Client: The target is a DUF448 domain-containing protein from Cellulomonadaceae: MSTHVPIRSCVGCRTKDRRSALVRLVIDHRSDDHPVVTVDRSACAPGRGVWVHEHPRCLDRALTTRAFPRGLRTTRAVDLSQVTEWLHTIRR

The starting antibody Fv is: VH: EVQLVESGGGLMRPGGSLKLSCAASGFTFSDYGMSWVRQTPEKRLEWVAYINFDGDDKYYADTEKGRFTISRDNAKNTLYLQLSSLKIEDTAMYYCVRHVGSFSGLAYWGQGTSVTVSS VL: DIKMTQSPSSMYASLGERVTFTCKASQDVSSWLSWFQQRPGKSPKTLIYRASTLLDGVPSRFSGSGSGQDYSLTISSLEYEDMGVYFCLQSWSDIGTFGGGTKLELK

A model of the two together, with the target as the first chain:
């Protein structure tokens, strides 16, 4: 019986870490809205996700390099306001 | 095995300039973030500067902002720190430090190179 | 600007004793906390990063714990080679800050 510790890369710093040390983000699609990137703390939301450290540097780097749209493989504009609000909250 | 060898330290007067080097071997240099950390004569540790693996992201301590420049040459496996406008307070042992990955933690330390600034 | 406080500045312990170091941050650093050992005359050596993750090659008698503003490093059974100064570091900031260190001396 093999034990497997899930490993993901942080899209901000590009360092691999255990999945439990990262926070997942997904696109929340609604029928008549812009796609919204939302924080999925339970890691249970359906769809493609990306992972990031809950750290000001990692969030800021991911926003400035546009890592979230790229990692979520979307060509449409997405609403990143929840992520920018998250960054402002943890910087305080 | 990871090896980091600092050089270029010396005795300087205030206002002078000095360039420190760190030769890296035993790992793929371009996969890792790098830092300079110094230890004062009072034995306090101070994180001076950070550079990510390809050199496009750099951070400096507020007290050294504008006077120090971190850089790297991945083809030569070498990290640099340019010290300018030296002050007596810059007297320290300067360590080259490799991170766990790009950023996550300070992992391996060199032996240090000594910088003394006195009038 | 996050201040890291380590107290006491020095302590004495006997071989085989359990030793605990403490480190307090002036604000929540969310487990972005590392521990280092510096033996006399040597460079610092990283023991732990991310509050509780041991670096490869660090003996299992070392462990880290804590969250928020309060962190601890524990040596479960002190050995002769463990003498030196122990530093903490927060890396929540763009450039982190070290504590002042705690010197461990053998009785």
């Amino acid at each position: 019986m093999s034990t497997h510790v899930p490993i993901r890369s942080c899209v901000g710093c590009r360092t691999k870490d255990r999945r439990s040390a990262l926070v997942r983000l997904v696109i929340d699609h609604r029928s008549d809205d812009h796609p919204v990137v939302t924080v999925d703390r339970s890691a249970c939301a359906p769809g493609r996700g990306v992972w990031v450290h809950e750290h000001p540097r990692c969030l800021d780097r991911a926003l400035t390099t546009r890592a979230f749209p790229r990692g979520l493989r979307t060509t449409r504009a997405v609403d990143l306001s929840q992520v920018t609000e998250w960054l402002h909250t943890i910087r305080r | 095995e990871v090896q980091l060898v600092e050089s270029g330290g010396g005795l300087m007067r205030p206002g002078g300039s000095l360039k420190l080097s760190c030769a890296a071997s035993g790992f793929t240099f371009s996969d890792y973030g790098m830092s300079w950390v110094r230890q004062t004569p009072e034995k306090r540790l101070e994180w001076v500067a950070y550079i990510n693996f390809d050199g496009d992201d750099k951070y400096y301590a507020d007290t050294e902002k504008g006077r120090f420049t971190i850089s790297r040459d991945n083809a030569k496996n070498t990290l640099y720190l340019q010290l300018s406008s030296l002050k007596i307070e810059d007297t320290a042992m300067y360590y080259c430090v490799r991170h766990v990955g790009s950023f996550s933690g300070l992992a391996y330390w060199g032996q240090g190179t000594s910088v003394t600034v006195s009038s | 600007d996050i201040k890291m406080t380590q107290s006491p500045s020095s302590m004495y312990a006997s071989l085989g004793e359990r030793v605990t170091f403490t480190c307090k941050a002036s604000q929540d650093v969310s487990s972005w906390l590392s521990w280092f050992q510096q033996r006399p005359g040597k460079s610092p050596k990283t023991l732990i990063y991310r509050a509780s993750t041991l670096l490869d090659g660090v003996p299992s008698r070392f462990s880290g714990s804590g969250s928020g503003q309060d962190y601890s490093l524990t040596i479960s059974s002190l050995e002769y080679e463990d003498m030196g100064v122990y530093f903490c570091l927060q890396s929540w900031s763009d450039i982190g800050t070290f504590g002042g260190g705690t010197k461990l001396e053998l009785k």

Where does it sit?

Consultant: On a strand running from Arg14, a loop around His55, and a helix carrying Arg57 and Arg61. Every structure and binding verdict here is computed, not measured. HC and LC mark the antibody's heavy and light chains, each numbered sequentially; unmarked residues are the target's.

Client: Should LC tryptophan 32 to isoleucine and LC aspartate 94 to asparagine go into affinity maturation?

Consultant: No; predicted binding falls sharply. LC Trp32 rests against His53 and His55, and LC Asp94 has a backbone hydrogen bond with Arg57. The variant has no reliable pose, so blaming the lost ring or charge is inference.

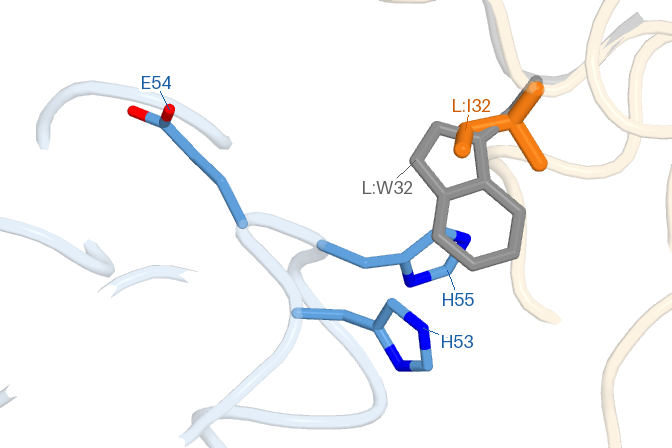
LC tryptophan 32 to isoleucine, overlaid on the earlier pose near His53 and His55, with the old side chain gray, the new orange and the target blue. Here and below, any dashes link polar atoms that lie close in one sampled model; the text follows the consensus of the predictions, so the two can differ.

Client: Any benefit from HC tyrosine 50 to leucine, HC phenylalanine 53 to tyrosine and LC serine 91 to glycine?

Consultant: None; they are a predicted liability. The originals meet Arg57, Arg14 and His55, respectively. The new contacts are uncertain, though glycine may loosen the loop that holds His55.

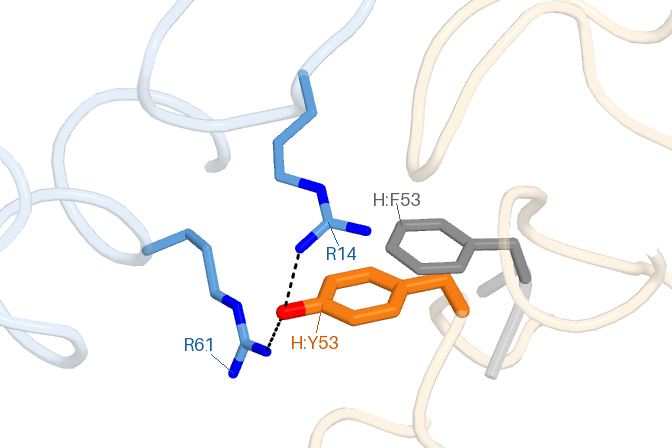
HC phenylalanine 53 to tyrosine, with Arg14 and Arg61.

Client: Do HC aspartate 54 to tyrosine, HC aspartate 56 to tryptophan and HC serine 102 to leucine improve binding?

Consultant: No, modelled binding is far worse. HC Asp56 pairs with Arg61, HC Asp54 grazes Arg14, and HC Ser102 has a backbone hydrogen bond with Thr15. No dependable pose emerges, but removing acids beside arginines plausibly hurts.

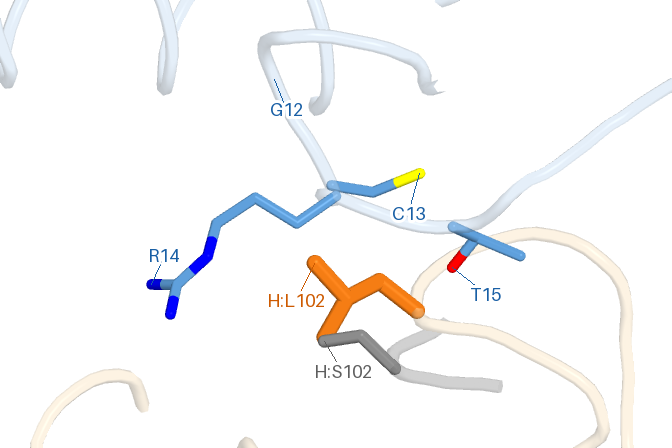
HC serine 102 to leucine, overlaid on the earlier pose near Arg14 and Thr15.

Client: What is the impact of HC tyrosine 50 to threonine, HC tyrosine 59 to phenylalanine and LC serine 91 to glutamine?

Consultant: Predicted binding strength decreases. Both tyrosines lie against Arg57, and LC Ser91 bonds to His55. Threonine may cover the arginine less well, although this design cannot be placed confidently.

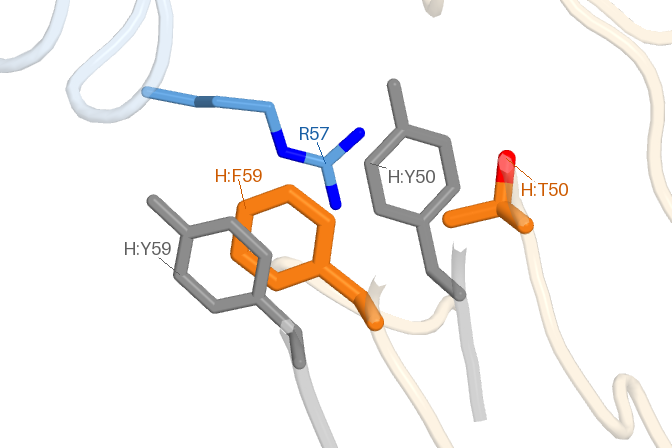
HC tyrosine 59 to phenylalanine and HC tyrosine 50 to threonine, with Arg57.

Client: Should we advance HC serine 104 to arginine, LC aspartate 94 to tyrosine and LC isoleucine 95 to arginine?

Consultant: No; expected binding suffers badly. Both original LC residues border Arg57, where extra positive charge could be repelled, while HC Ser104 brushes Thr15 and His53. The new geometry is unresolved.

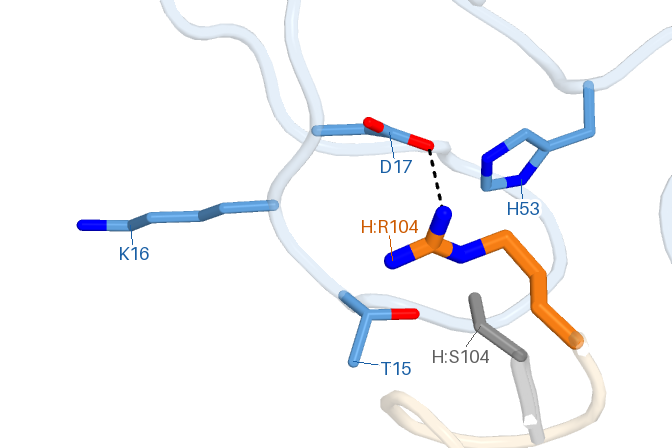
HC serine 104 to arginine, with Thr15, Asp17 and His53.

Client: Any gain from HC aspartate 56 to tryptophan, HC aspartate 57 to tryptophan and LC glutamine 27 to glutamate?

Consultant: None; a large loss is predicted. Both aspartates meet Arg61, whereas LC Gln27 has no lasting contact. Bulky neutral rings probably suit that arginine poorly, though no trustworthy pose confirms it.

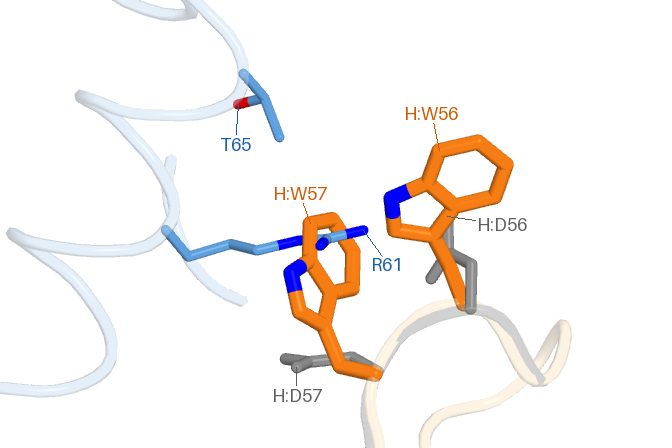
HC aspartates 56 and 57 to tryptophan, overlaid on the earlier pose near Arg61.

Client: Does binding improve with HC phenylalanine 53 to arginine, LC arginine 50 to glutamine and LC serine 91 to histidine?

Consultant: No, it is predicted to be much worse. The swaps put positive charge where a ring meets Arg14, remove Asp17's salt-bridge partner and add bulk near His55. With the placement uncertain, any could matter.

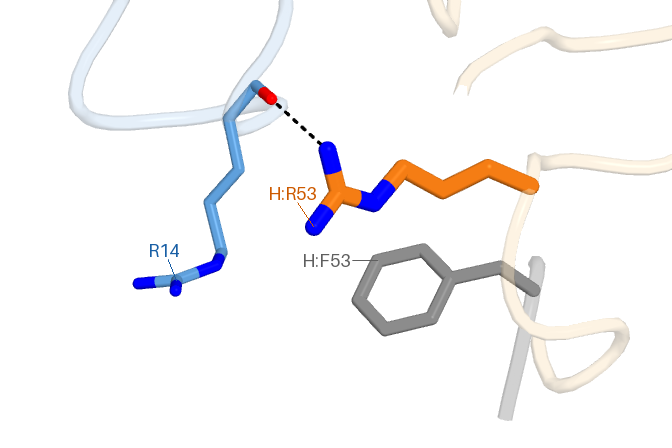
HC phenylalanine 53 to arginine, with Arg14.

Client: Identify the impact of HC tyrosine 50 to tryptophan, HC phenylalanine 103 to leucine and LC aspartate 94 to alanine.

Consultant: Computed binding weakens. All three originals contact Arg57, and HC Phe103 also nestles against Cys13, His55 and Cys58. Leucine may fill that space less well, but its position is unsettled.

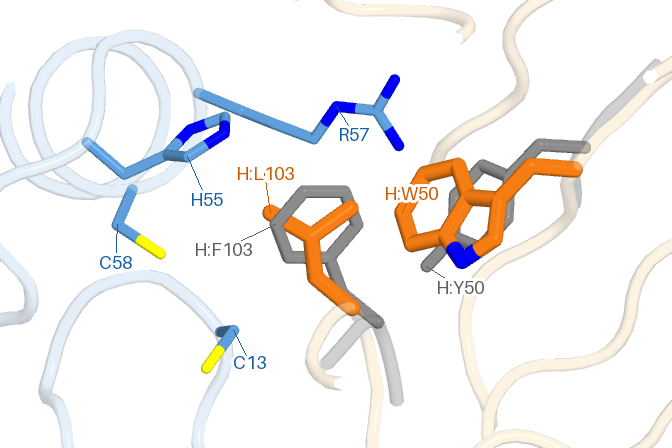
HC phenylalanine 103 to leucine and HC tyrosine 50 to tryptophan, with His55 and Arg57.

Client: Should HC serine 102 to glutamine, HC phenylalanine 103 to lysine and LC serine 93 to threonine go forward?

Consultant: No; they severely undermine predicted binding. No convincing pose results, but lysine in the ring's place would bring a partly buried positive charge beside Arg57.

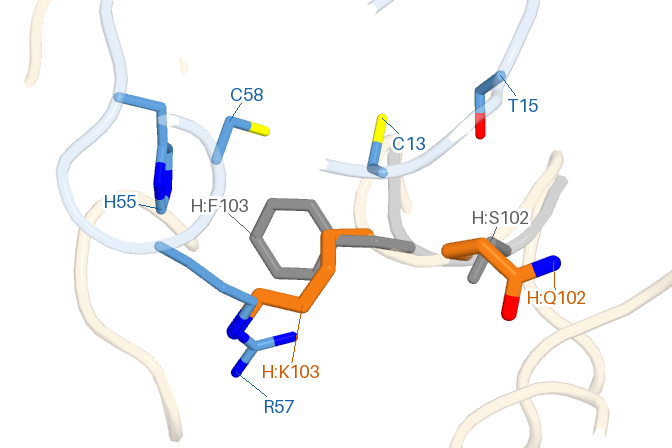
HC phenylalanine 103 to lysine and HC serine 102 to glutamine, overlaid on the earlier pose near Thr15 and Arg57.

Client: Any benefit from HC asparagine 52 to glutamate and LC tryptophan 92 to asparagine?

Consultant: None; the pair is a major predicted liability. HC Asn52 only skims Arg61, but LC Trp92 covers Glu54, His55, Pro56 and Ile90. Asparagine probably cannot replace that surface, though its contacts are unknown.

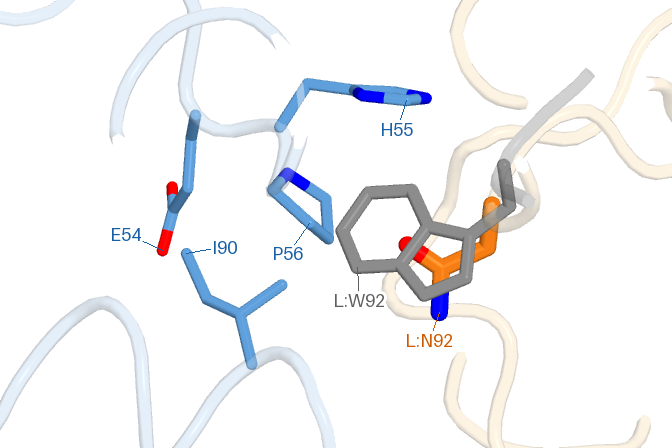
LC tryptophan 92 to asparagine, with Glu54, His55, Pro56 and Ile90.

Client: Do HC aspartate 54 to asparagine, HC aspartate 57 to isoleucine and LC aspartate 94 to serine help?

Consultant: No, modelled binding is far weaker. These acids neighbour Arg14, Arg61 and Arg57, respectively. Lacking a firm pose, I can only infer a poorer charge match. The starting antibody remains the working design.

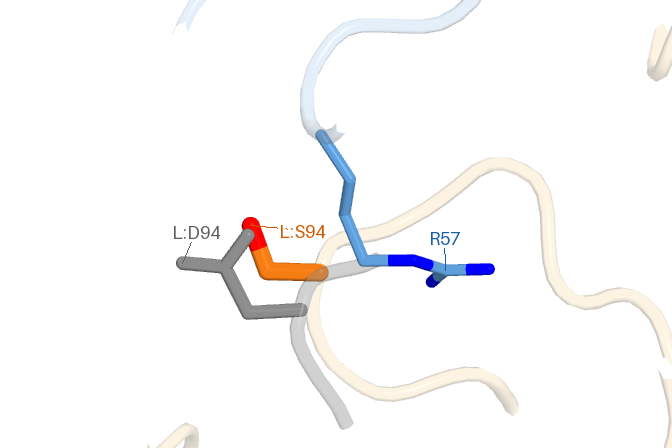
LC aspartate 94 to serine, with Arg57.

Client: What is the effect of HC phenylalanine 53 to leucine and HC serine 104 to alanine?

Consultant: Predicted binding strength increases, making this the working design. Packing against Arg14 gives way to glancing contact with Cys13 and Arg14, HC Ala104 touches nothing steadily, and LC Arg50 loses its salt bridge to Asp17. These contacts don't explain the gain.

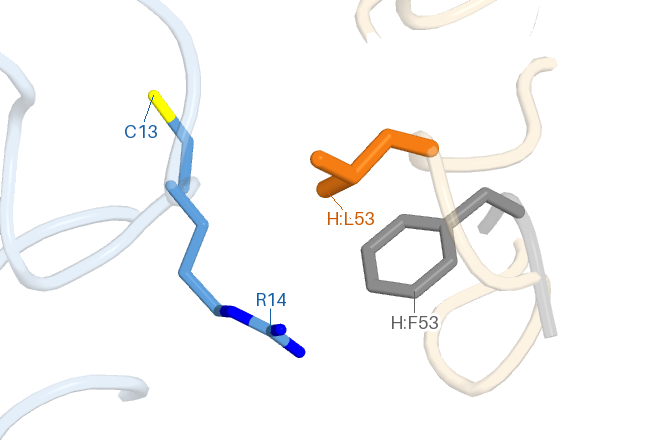
HC phenylalanine 53 to leucine, with Cys13 and Arg14.

Client: Should HC glycine 101 to leucine, LC serine 30 to asparagine and LC leucine 55 to methionine enter maturation?

Consultant: Yes; they boost predicted binding and join the working design. HC Leu101 trades a backbone hydrogen bond with Thr15 for packing against Lys16. LC Asn30 grazes Glu54, and LC Met55 has no steady partner. HC Asn52 gains a hydrogen bond to Cys13's backbone, and HC Ser102 bonds to Lys16 and Asp17. This closer hold along the strand may outweigh losing HC Asp56's salt bridge to Arg61.

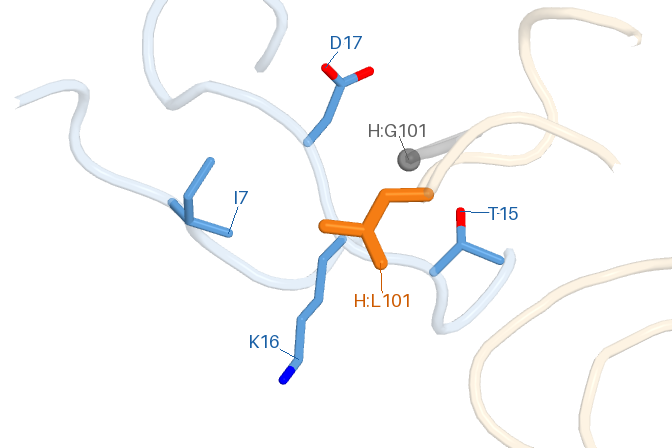
HC glycine 101 to leucine, with Thr15, Lys16 and Asp17.

Client: Any gain from HC aspartate 54 to tyrosine, HC tyrosine 59 to aspartate and HC leucine 101 to aspartate?

Consultant: None; expected binding drops. HC Asp59 and HC Asp57 gain salt bridges to Arg57, but HC Tyr54 gives up one to Arg14. HC Asp101 approaches the like-charged Asp17, and the new HC Asn52 and HC Ser102 bonds vanish. Where an acid sits seems to matter.

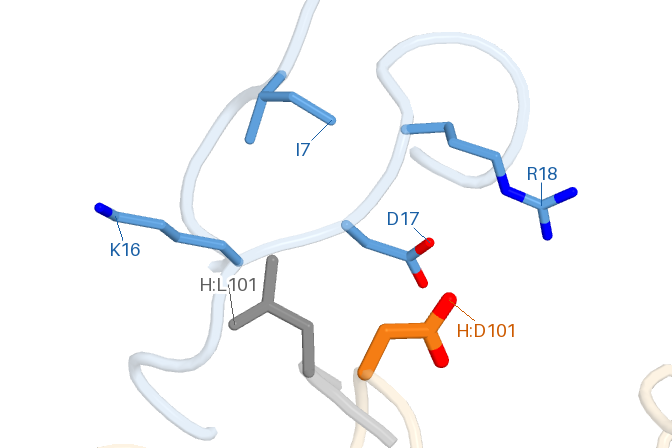
HC leucine 101 to aspartate, with Lys16, Asp17 and Arg18.

Client: Do HC tyrosine 59 to isoleucine, HC leucine 101 to glycine and LC threonine 53 to histidine improve binding?

Consultant: Yes, in the prediction, and this becomes the working design. LC His53 lies against Arg18 and hydrogen-bonds to it, where threonine hardly reaches. HC Ile59 still meets Arg57. HC Gly101 exchanges side-chain packing for backbone bonds with Lys16 and the target's His53. Salt bridges form from HC Asp56 to Arg61 and HC Asp57 to Arg57, although the HC Asn52 and HC Ser102 bonds go. So HC Leu101 appears dispensable.

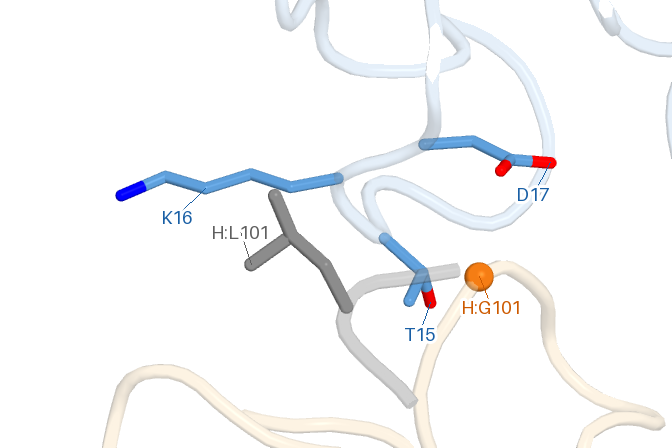
HC leucine 101 to glycine near Thr15, Lys16 and Asp17, with the old binder overlaid on the new pose.

Client: Identify the impact of HC leucine 53 to tyrosine, HC serine 102 to aspartate and LC tyrosine 49 to threonine.

Consultant: Computed binding strength decreases. HC Tyr53 adds a hydrogen bond to Arg14, but HC Asp102 lands near Asp17, and the LC framework swap loses a faint touch on Arg18. Repulsion from Asp17 is again a plausible cause.

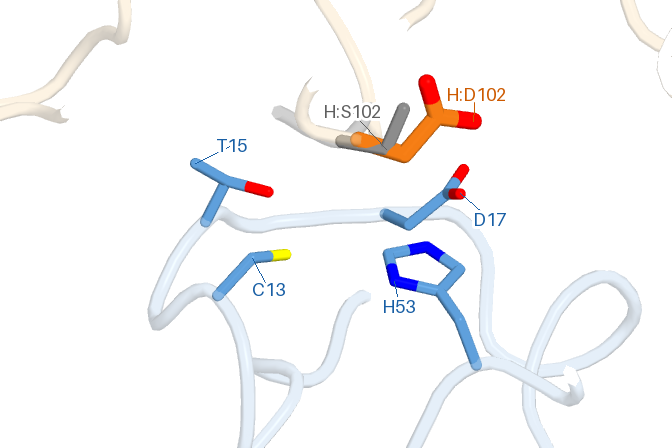
HC serine 102 to aspartate, with Asp17 and the target's His53.

Client: Should we advance HC aspartate 57 to threonine, HC glycine 101 to phenylalanine and LC tyrosine 49 to glycine?

Consultant: No; predicted binding falls steeply. HC Thr57 offers only a hydrogen bond to Arg61 in place of salt bridges to Arg57 and Arg61. HC Phe101 leans on Asp17 and Arg18 but lacks glycine's backbone bonds, and LC Gly49 no longer reaches Arg18. The added packing apparently cannot compensate.

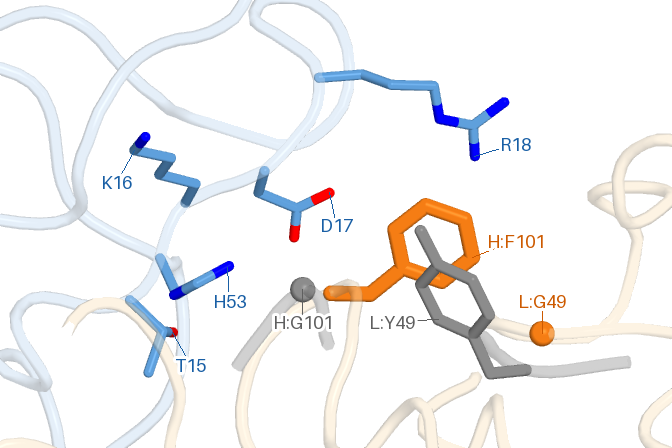
HC glycine 101 to phenylalanine and LC tyrosine 49 to glycine, with Lys16, Asp17 and Arg18.

Client: Any benefit from HC leucine 53 to phenylalanine, HC isoleucine 59 to tyrosine and LC histidine 53 to threonine?

Consultant: None; these reversions carry a heavy predicted cost. The rings still meet Arg14 and Arg57, but LC Thr53 loses the Arg18 hydrogen bond, and HC Asp57 loses its Arg57 salt bridge and Arg61 packing. The positions matter as a group; their separate shares are unknown.

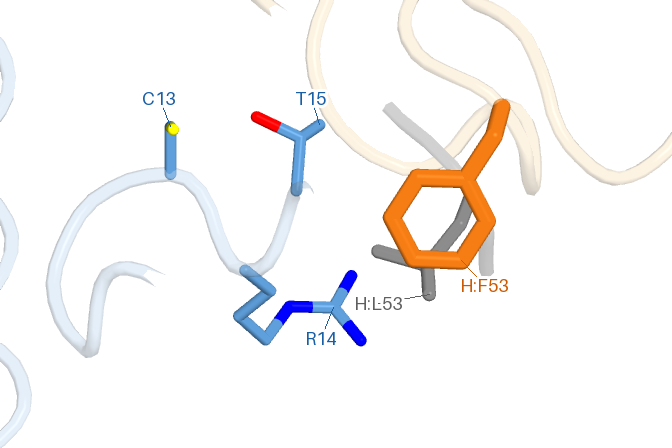
HC leucine 53 to phenylalanine, with Cys13, Arg14 and Thr15.

Client: Which design is best overall?

Consultant: The working design, carrying HC Leu53, HC Ile59, HC Ala104, LC Asn30, LC His53 and LC Met55. Its predicted binding is far better than the start's, with moderate confidence in the interface: VH: EVQLVESGGGLMRPGGSLKLSCAASGFTFSDYGMSWVRQTPEKRLEWVAYINLDGDDKIYADTEKGRFTISRDNAKNTLYLQLSSLKIEDTAMYYCVRHVGSFAGLAYWGQGTSVTVSS VL: DIKMTQSPSSMYASLGERVTFTCKASQDVNSWLSWFQQRPGKSPKTLIYRASHLMDGVPSRFSGSGSGQDYSLTISSLEYEDMGVYFCLQSWSDIGTFGGGTKLELK

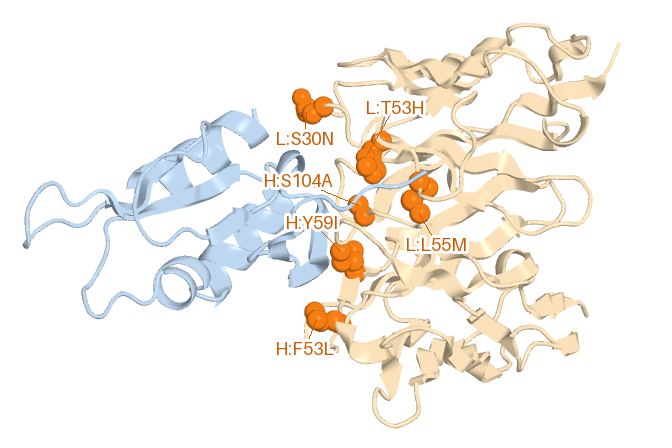
The final complex, target pale blue and binder pale orange, with side chains differing from the start as orange spheres.

Client: What does this target want from a binder?

Consultant: The predictions favor acids facing its arginines: HC Asp54 at Arg14, HC Asp56 and HC Asp57 at Arg61, and HC Asp57 and LC Asp94 at Arg57. Around His55 they favor the aromatic HC Phe103, LC Trp32 and LC Trp92, with backbone bonds involving LC Ser91 and LC Trp92. They also favor aliphatic HC Leu53 and HC Ile59 together with LC His53 bonding to Arg18, while HC Gly101 allows backbone pairing with the strand.

Because the swaps come in groups, each preference is an inference. The predictions argue against shrinking the central rings, stripping those acids, adding positive charge beside the arginines, or placing acids at HC 101 or HC 102 near Asp17.